An aspartate flanked by arginines and nonpolar side chains marks this binding site, on a helical face of a bacterial TetR family transcriptional regulator. All structures and changes in binding described here came from computation, not experiment.

The target sequence: MATKSQRGPYSKGVARRAEILRVALEAYQTSGRQGPSLRSIAAAAGLTEAGVLHYFGSKDELLVEVLVARDREYAAAHDLTTLDGIWSALAHTTRTPGLIKLFVDMTAAAADPAHPAHAFMRRRTRALLGLIENITGPGHAWQGRILLAAAEGLQIQWLRDPSTDIVGDLRRLAAGLGLPVDD

The starting 71-residue minibinder: MKEAYKIMKQFVKNLKKHKPDMSNKQLAKQALEYAQRLYPDNPEVDDLFDEFADSDDDDLLDEFIDEVANA

In silico complex, binder last:
Amino acid sequence: MATKSQRGPYSKGVARRAEILRVALEAYQTSGRQGPSLRSIAAAAGLTEAGVLHYFGSKDELLVEVLVARDREYAAAHDLTTLDGIWSALAHTTRTPGLIKLFVDMTAAAADPAHPAHAFMRRRTRALLGLIENITGPGHAWQGRILLAAAEGLQIQWLRDPSTDIVGDLRRLAAGLGLPVDD
Amino acid sequence: MKEAYKIMKQFVKNLKKHKPDMSNKQLAKQALEYAQRLYPDNPEVDDLFDEFADSDDDDLLDEFIDEVANA
């Protein structure tokens, strides 16, 4: 029945899931490197841990969705069709150490094809390499791969040493690889 | 229209601004990869990807890009 109230059981479940996800993302954005616990996310959403997992299936699926939501916010705030926009989004990540830790953890977990991060990281890598190739022109595929690998590795180093200049080192690397570093 | 069409519309607008000579074939592929990244496991996005991302039908691709631009 297409004309029932938009607040039918499906619509309420979708809205509730989106609210839990918003709460989880905010908790990661305001946390330190350890990130929020599932318990604290559930409490902020007004639910038990089991209640949260009812909507997401598992903790790992929730955490992948938090990274997807982060990427949607970056897409809204930065022009990801340019290198400068990509650098701007990456520079912003140092304001949210909990999200950097989460990203690093999911990147490592993605090596397991059964883990929810596997498909997410494969799609993300394909999309970013395509964007970089569009920006830099054909024939630069390996340089884009090296830039992405370096971006991941520099985030790992930043977690141990927050003085790490992620964007500055990536800009220097891009220049050293012969890629355009300005729009 | 869904959120995916809205993000593809903005993405296409930005990409045409910076790369005005990009073909609609490449533009559709990039926009759909972008949408799949941001809306994973979305059946509508997956259906669009399957139909358009590797299409060689220029008329179909032109119609798709026009639809995205007017979303």

The binder's first helix lay along the target's Asp79 to Thr82 loop, while its second reached the target's Asp71, Arg72 and the helix running from Phe120 to Ile135. Every mutation was made in the binder, and each variant was compared with the working design, the best so far.

Mutating Leu15 to Val and Arg37 to Lys left predicted affinity about the same, and neither was kept. Valine still touched the target's Thr81. Lysine preserved both arginine's salt bridge to the target's Asp71 and its uneasy closeness to the positive Arg124.

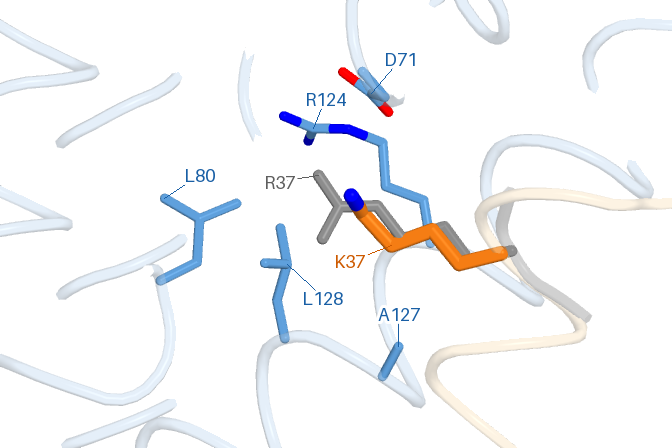
Arg37 to Lys near the target's Asp71 and Arg124, with the old side chain gray, the new one orange and target residues blue. Only one of the repeated predictions is pictured each time, with dashes for its possible hydrogen bonds; a bond that most other predictions lack is treated as absent in the text.

With Leu15 to Thr and Glu33 to Met, predicted affinity increased, and this became the working design. Threonine only grazed the target's Thr81, but methionine packed against the target's Arg126 and Ala127, which glutamate had hardly reached. That nonpolar contact may explain the gain, although neither mutation was tested alone.

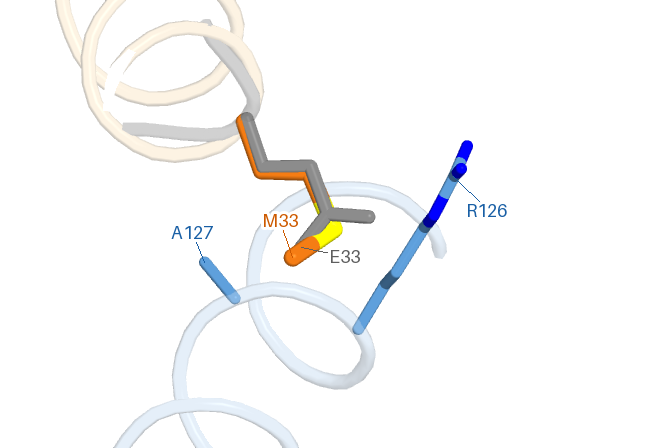
Glu33 to Met beside the target's Arg126 and Ala127.

Lys29 to Ile with Arg37 to Lys gave much lower predicted affinity. Lys29 had made no lasting target contact, and the variant could not be placed reliably. Because Lys37 had been tolerated earlier, suspicion fell on Ile29 or the combination.

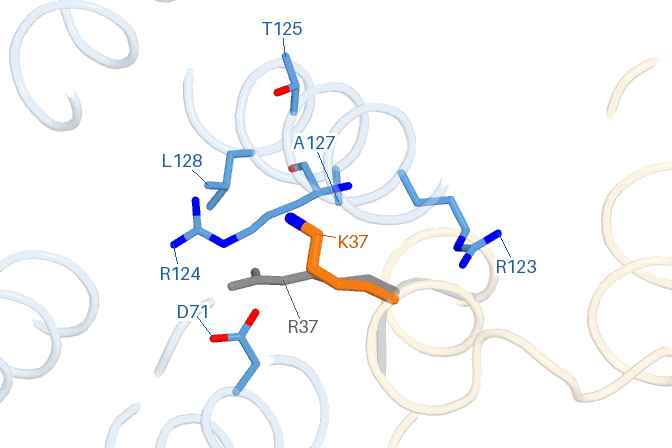
Arg37 to Lys, overlaid on the earlier pose, near the target's Asp71 and Arg124.

After Lys19 to Glu and Gln30 to His, predicted affinity decreased. Lys19 had hydrogen-bonded to the backbone of the target's Asn134, and Gln30 had rested on Gly130 and Asn134. The new binding arrangement was uncertain, but glutamate cannot donate lysine's hydrogen bond.

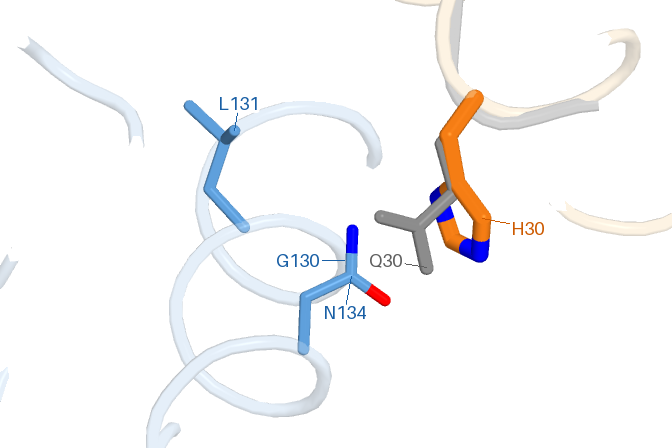
Gln30 to His near the target's Gly130, Leu131 and Asn134.

Leu38 to Lys alone made predicted affinity far lower. Leucine had packed against the target's Asp71 and Arg72, with a backbone hydrogen bond to Arg72. No dependable pose emerged for lysine, whose charge probably suited this snug position poorly.

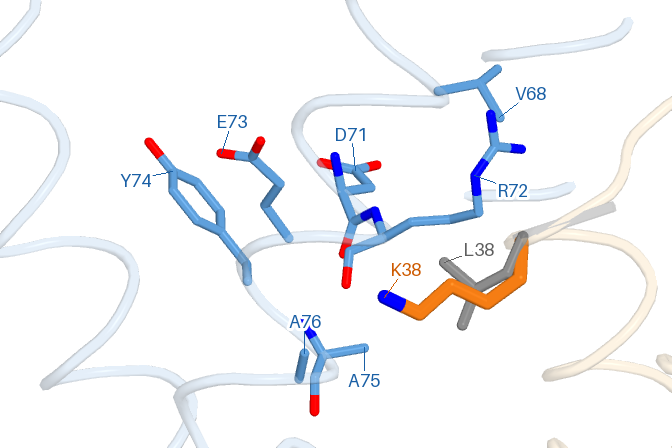
Leu38 to Lys, overlaid on the earlier pose, beside the target's Asp71 and Arg72.

When Phe11 was mutated to Leu, predicted affinity decreased. The ring had leaned on the target's Thr81, and the variant's placement was unclear. A smaller side chain may have filled that space less well.

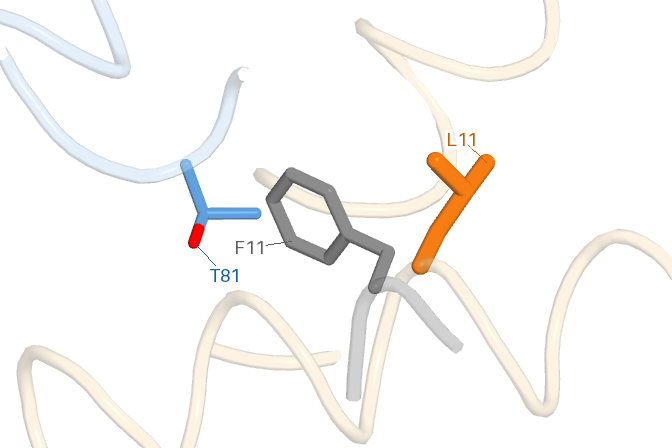
Phe11 to Leu, overlaid on the earlier pose, beside the target's Thr81.

Arg37 to Tyr increased predicted affinity greatly and joined the working design. Tyrosine replaced the salt bridge to the target's Asp71 with a hydrogen bond, kept the packing on Arg124 and Ala127, and added packing on Asp71 and Phe120. A neutral ring with a polar tip plausibly satisfied the aspartate without repelling Arg124. Elsewhere, the binder's His18 bonded to the target's Asp79 and Tyr34 reached Leu80, while Met33 lost Ala127.

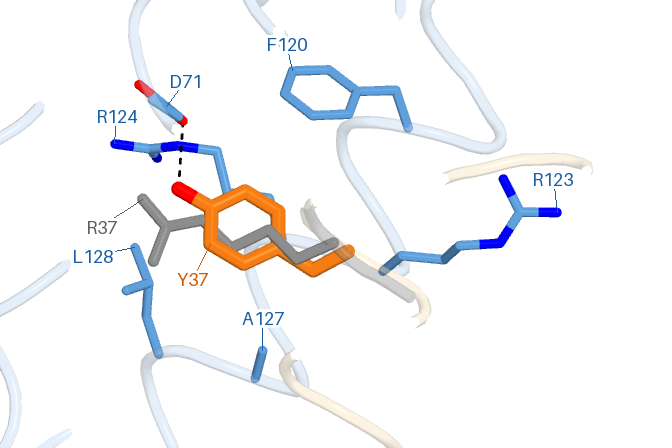
Arg37 to Tyr among the target's Asp71, Phe120, Arg124 and Ala127.

For Leu32 to Lys with Tyr34 to His, predicted affinity was lower. Position 32 stayed off the interface. Tyr34 had packed on the target's Leu80 and Leu131, whereas the smaller, more polar histidine merely brushed Ala127 and Leu131, a likely source of the decrease.

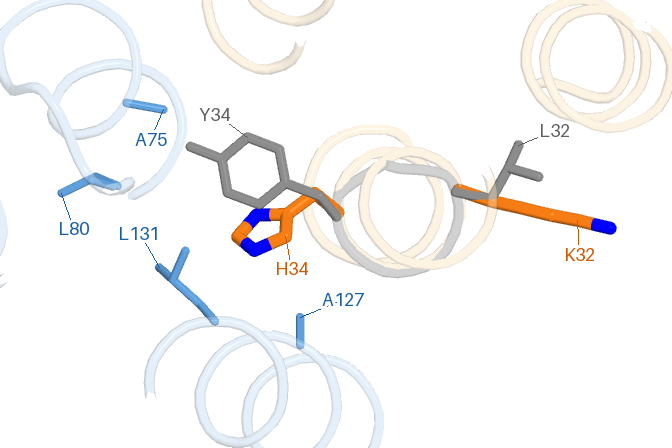
Tyr34 to His and Leu32 to Lys, with the target's Leu80, Ala127 and Leu131.

Gln10 to Ala and Phe11 to Tyr together decreased predicted affinity. Position 10 made no steady contact either way. Tyr11 kept phenylalanine's packing on the target's Thr81 and Leu131 and added a hydrogen bond to Asn134, while the binder's Tyr34 lost Leu80. An extra hydrogen bond did not guarantee a gain.

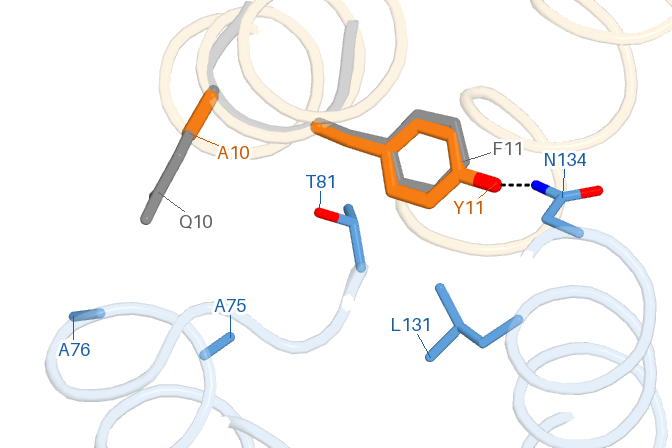
Phe11 to Tyr and Gln10 to Ala, with the target's Thr81, Leu131 and Asn134.

Tyr37 to Phe, which removed only a hydroxyl, gave lower predicted affinity. The ring still packed on the target's Asp71, Arg124 and Ala127 and now touched Leu128, but the Asp71 hydrogen bond and the Phe120 contact disappeared. This suggested that tyrosine's hydroxyl mattered in its own right.

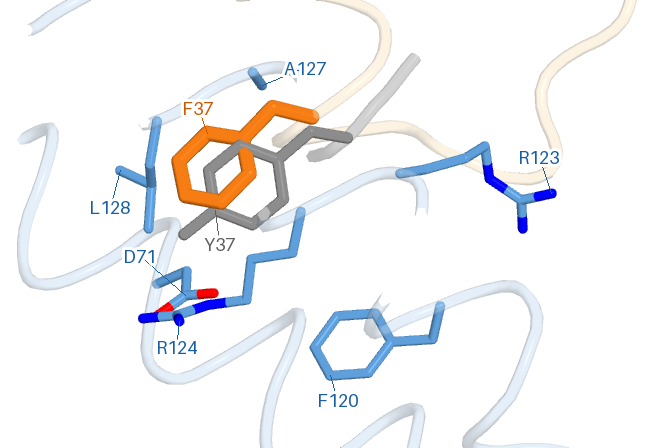
Tyr37 to Phe near the target's Asp71, Phe120 and Leu128.

With Gln30 to Glu and Tyr37 to Asp, predicted affinity decreased sharply, and the pose was unresolved. Gln30 had hydrogen-bonded to the target's Asn134. Aspartate at 37 would give up the ring's packing and face the target's Asp71 with a like charge, though Glu30 may have contributed too.

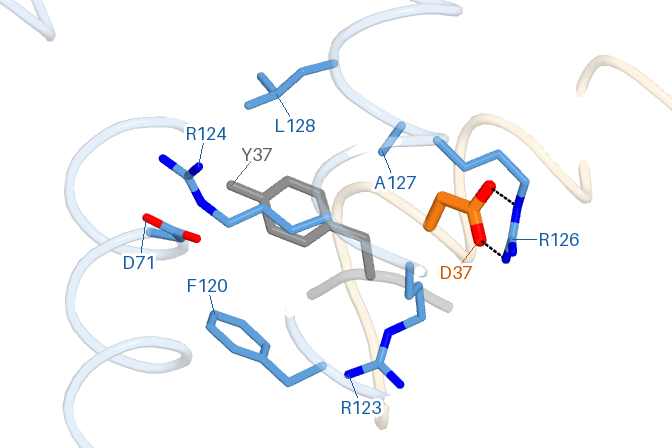
Tyr37 to Asp near the target's Asp71, Phe120 and Arg124.

Gln26 to Arg with Tyr34 to Trp produced essentially unchanged predicted affinity, so neither was adopted. Arg26 retained a hydrogen bond to the target's Asn134 and added one to the Glu133 backbone. Tryptophan spread beyond the target's Leu80 and Leu131 to Ala75, Ala127 and Leu128. The patch had room for a larger ring, but the contacts did not explain the absence of a gain.

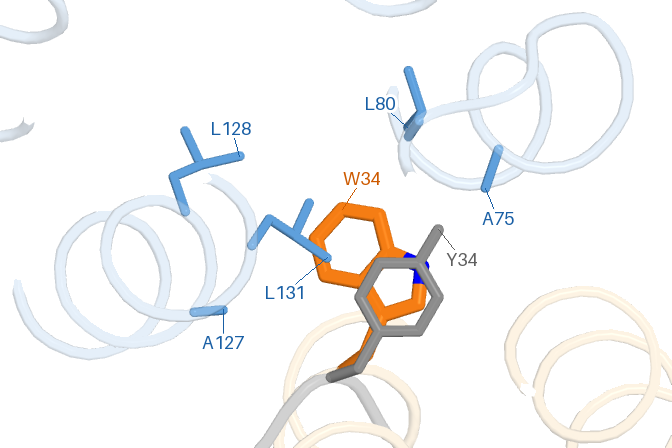
Tyr34 to Trp among the target's Ala75, Leu80, Ala127, Leu128 and Leu131.

Thr15 to Leu and Pro40 to Gly yielded higher predicted affinity, and both entered the working design. The restored leucine again packed on the target's Thr81. Glycine gave up proline's contact with the target's Val68 and only skimmed Arg123. Better packing at 15 or a more flexible loop at 40 could have been responsible.

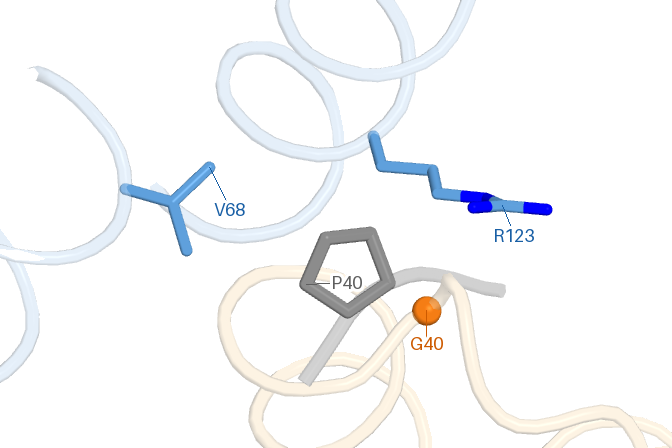
Pro40 to Gly near the target's Val68 and Arg123.

Following Gln26 to Glu and Gln36 to Arg, predicted affinity was lower. Position 26 had no steady contact before or after. Gln36 had hydrogen-bonded to the target's Arg126; arginine instead made a backbone hydrogen bond with Arg123 and brought positive charge close to Arg126, probably an unfavorable exchange.

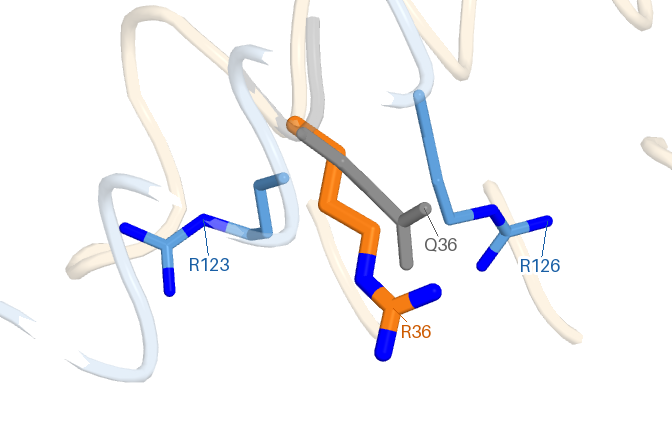
Gln36 to Arg beside the target's Arg123 and Arg126.

Ala53 to Val with Phe64 to Leu decreased predicted affinity. Neither position engaged the target, and the binder's Ile7 actually gained contacts with the target's Arg72 and Ala76, so the interface offered no clear explanation.

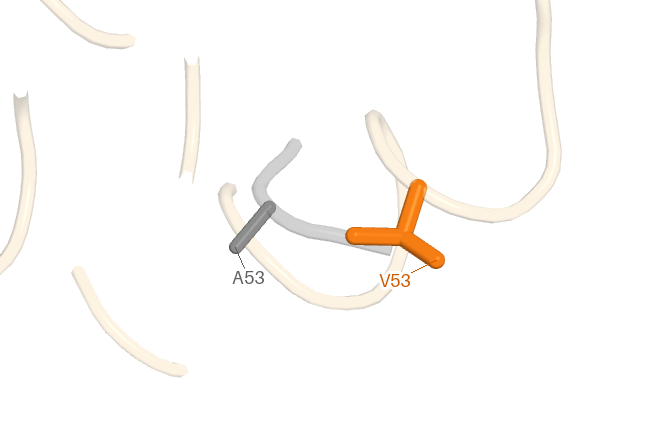
Ala53 to Val, with the old binder overlaid on the new pose and no target residue close enough to draw.

Lys19 to Asn and Asp54 to Glu scarcely altered predicted affinity and were not retained. Asparagine lost lysine's hydrogen bond to the backbone of the target's Asn134, and position 54 remained out of contact. That bond therefore seemed dispensable here.

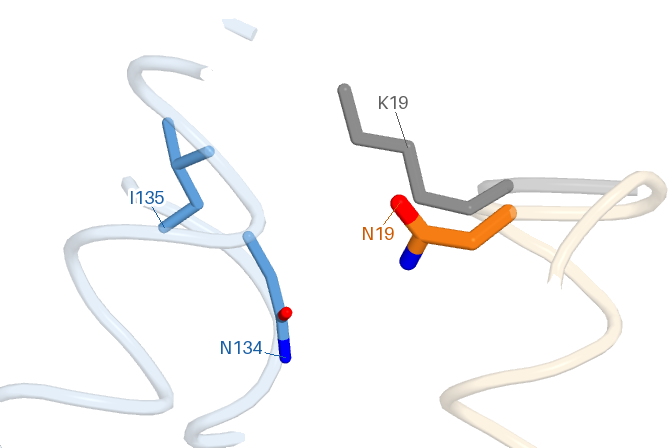
Lys19 to Asn near the target's Asn134 and Ile135.

On mutating Ile7 to Leu and Leu38 to Glu, predicted affinity decreased steeply, with no trustworthy pose. Ile7 had only grazed the target's Ala75, whereas Leu38 had sat against Asp71 and Arg72. Together with the lysine result, this suggested that position 38 tolerated neither charge, although Leu7 was not tested separately.

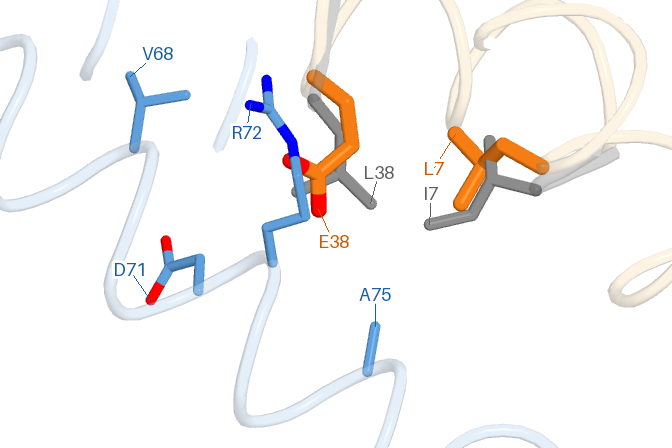
Leu38 to Glu and Ile7 to Leu, with the target's Asp71, Arg72 and Ala75.

Asn14 to Arg with Tyr39 to Phe resulted in lower predicted affinity. Arginine traded asparagine's hydrogen bond to the target's Asp79 for bonds to the Ala75 and His78 backbone, and lost Thr81. Phe39 still packed on the target's Arg72, making position 14 the likelier cause.

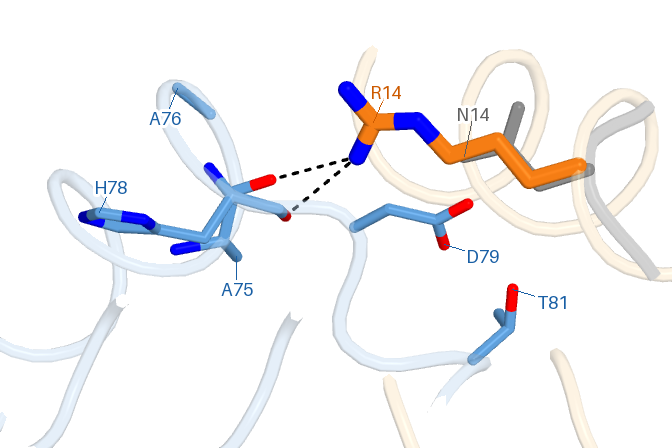
Asn14 to Arg near the target's Ala75, His78, Asp79 and Thr81.

The best design overall carried Glu33 to Met, Arg37 to Tyr and Pro40 to Gly, with Leu15 restored. Its predicted affinity was much higher than at the start, and its interface was modelled with confidence.

Its sequence: MKEAYKIMKQFVKNLKKHKPDMSNKQLAKQALMYAQYLYGDNPEVDDLFDEFADSDDDDLLDEFIDEVANA

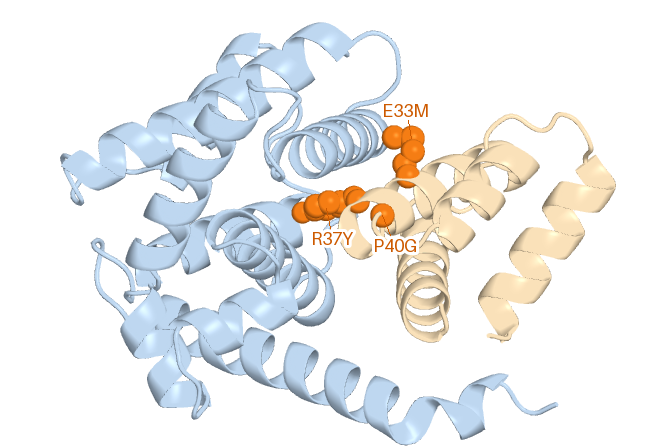
The final complex, with the target pale blue, the binder pale orange and side chains that differ from the start as orange spheres.

Above all, the predictions favored tyrosine at binder position 37, packing among the target's Phe120, Arg124 and Ala127 while hydrogen-bonding to Asp71, and leucine at 38 against Asp71 and Arg72. They also favored nonpolar cover from Phe11 and Leu15 on the target's Thr81, a large aromatic at 34 on Leu131, and possibly Met33 on Arg126. Neutral polar groups suited the edges, with the binder's Asn14, Gln30 and Gln36 bonding to the target's Asp79, Asn134 and Arg126, respectively. They argued against charge at 38 and a smaller side chain at 11 and, less certainly because these came from paired mutations, against an acid at 37, histidine at 34 and positive charge beside the target's Arg126.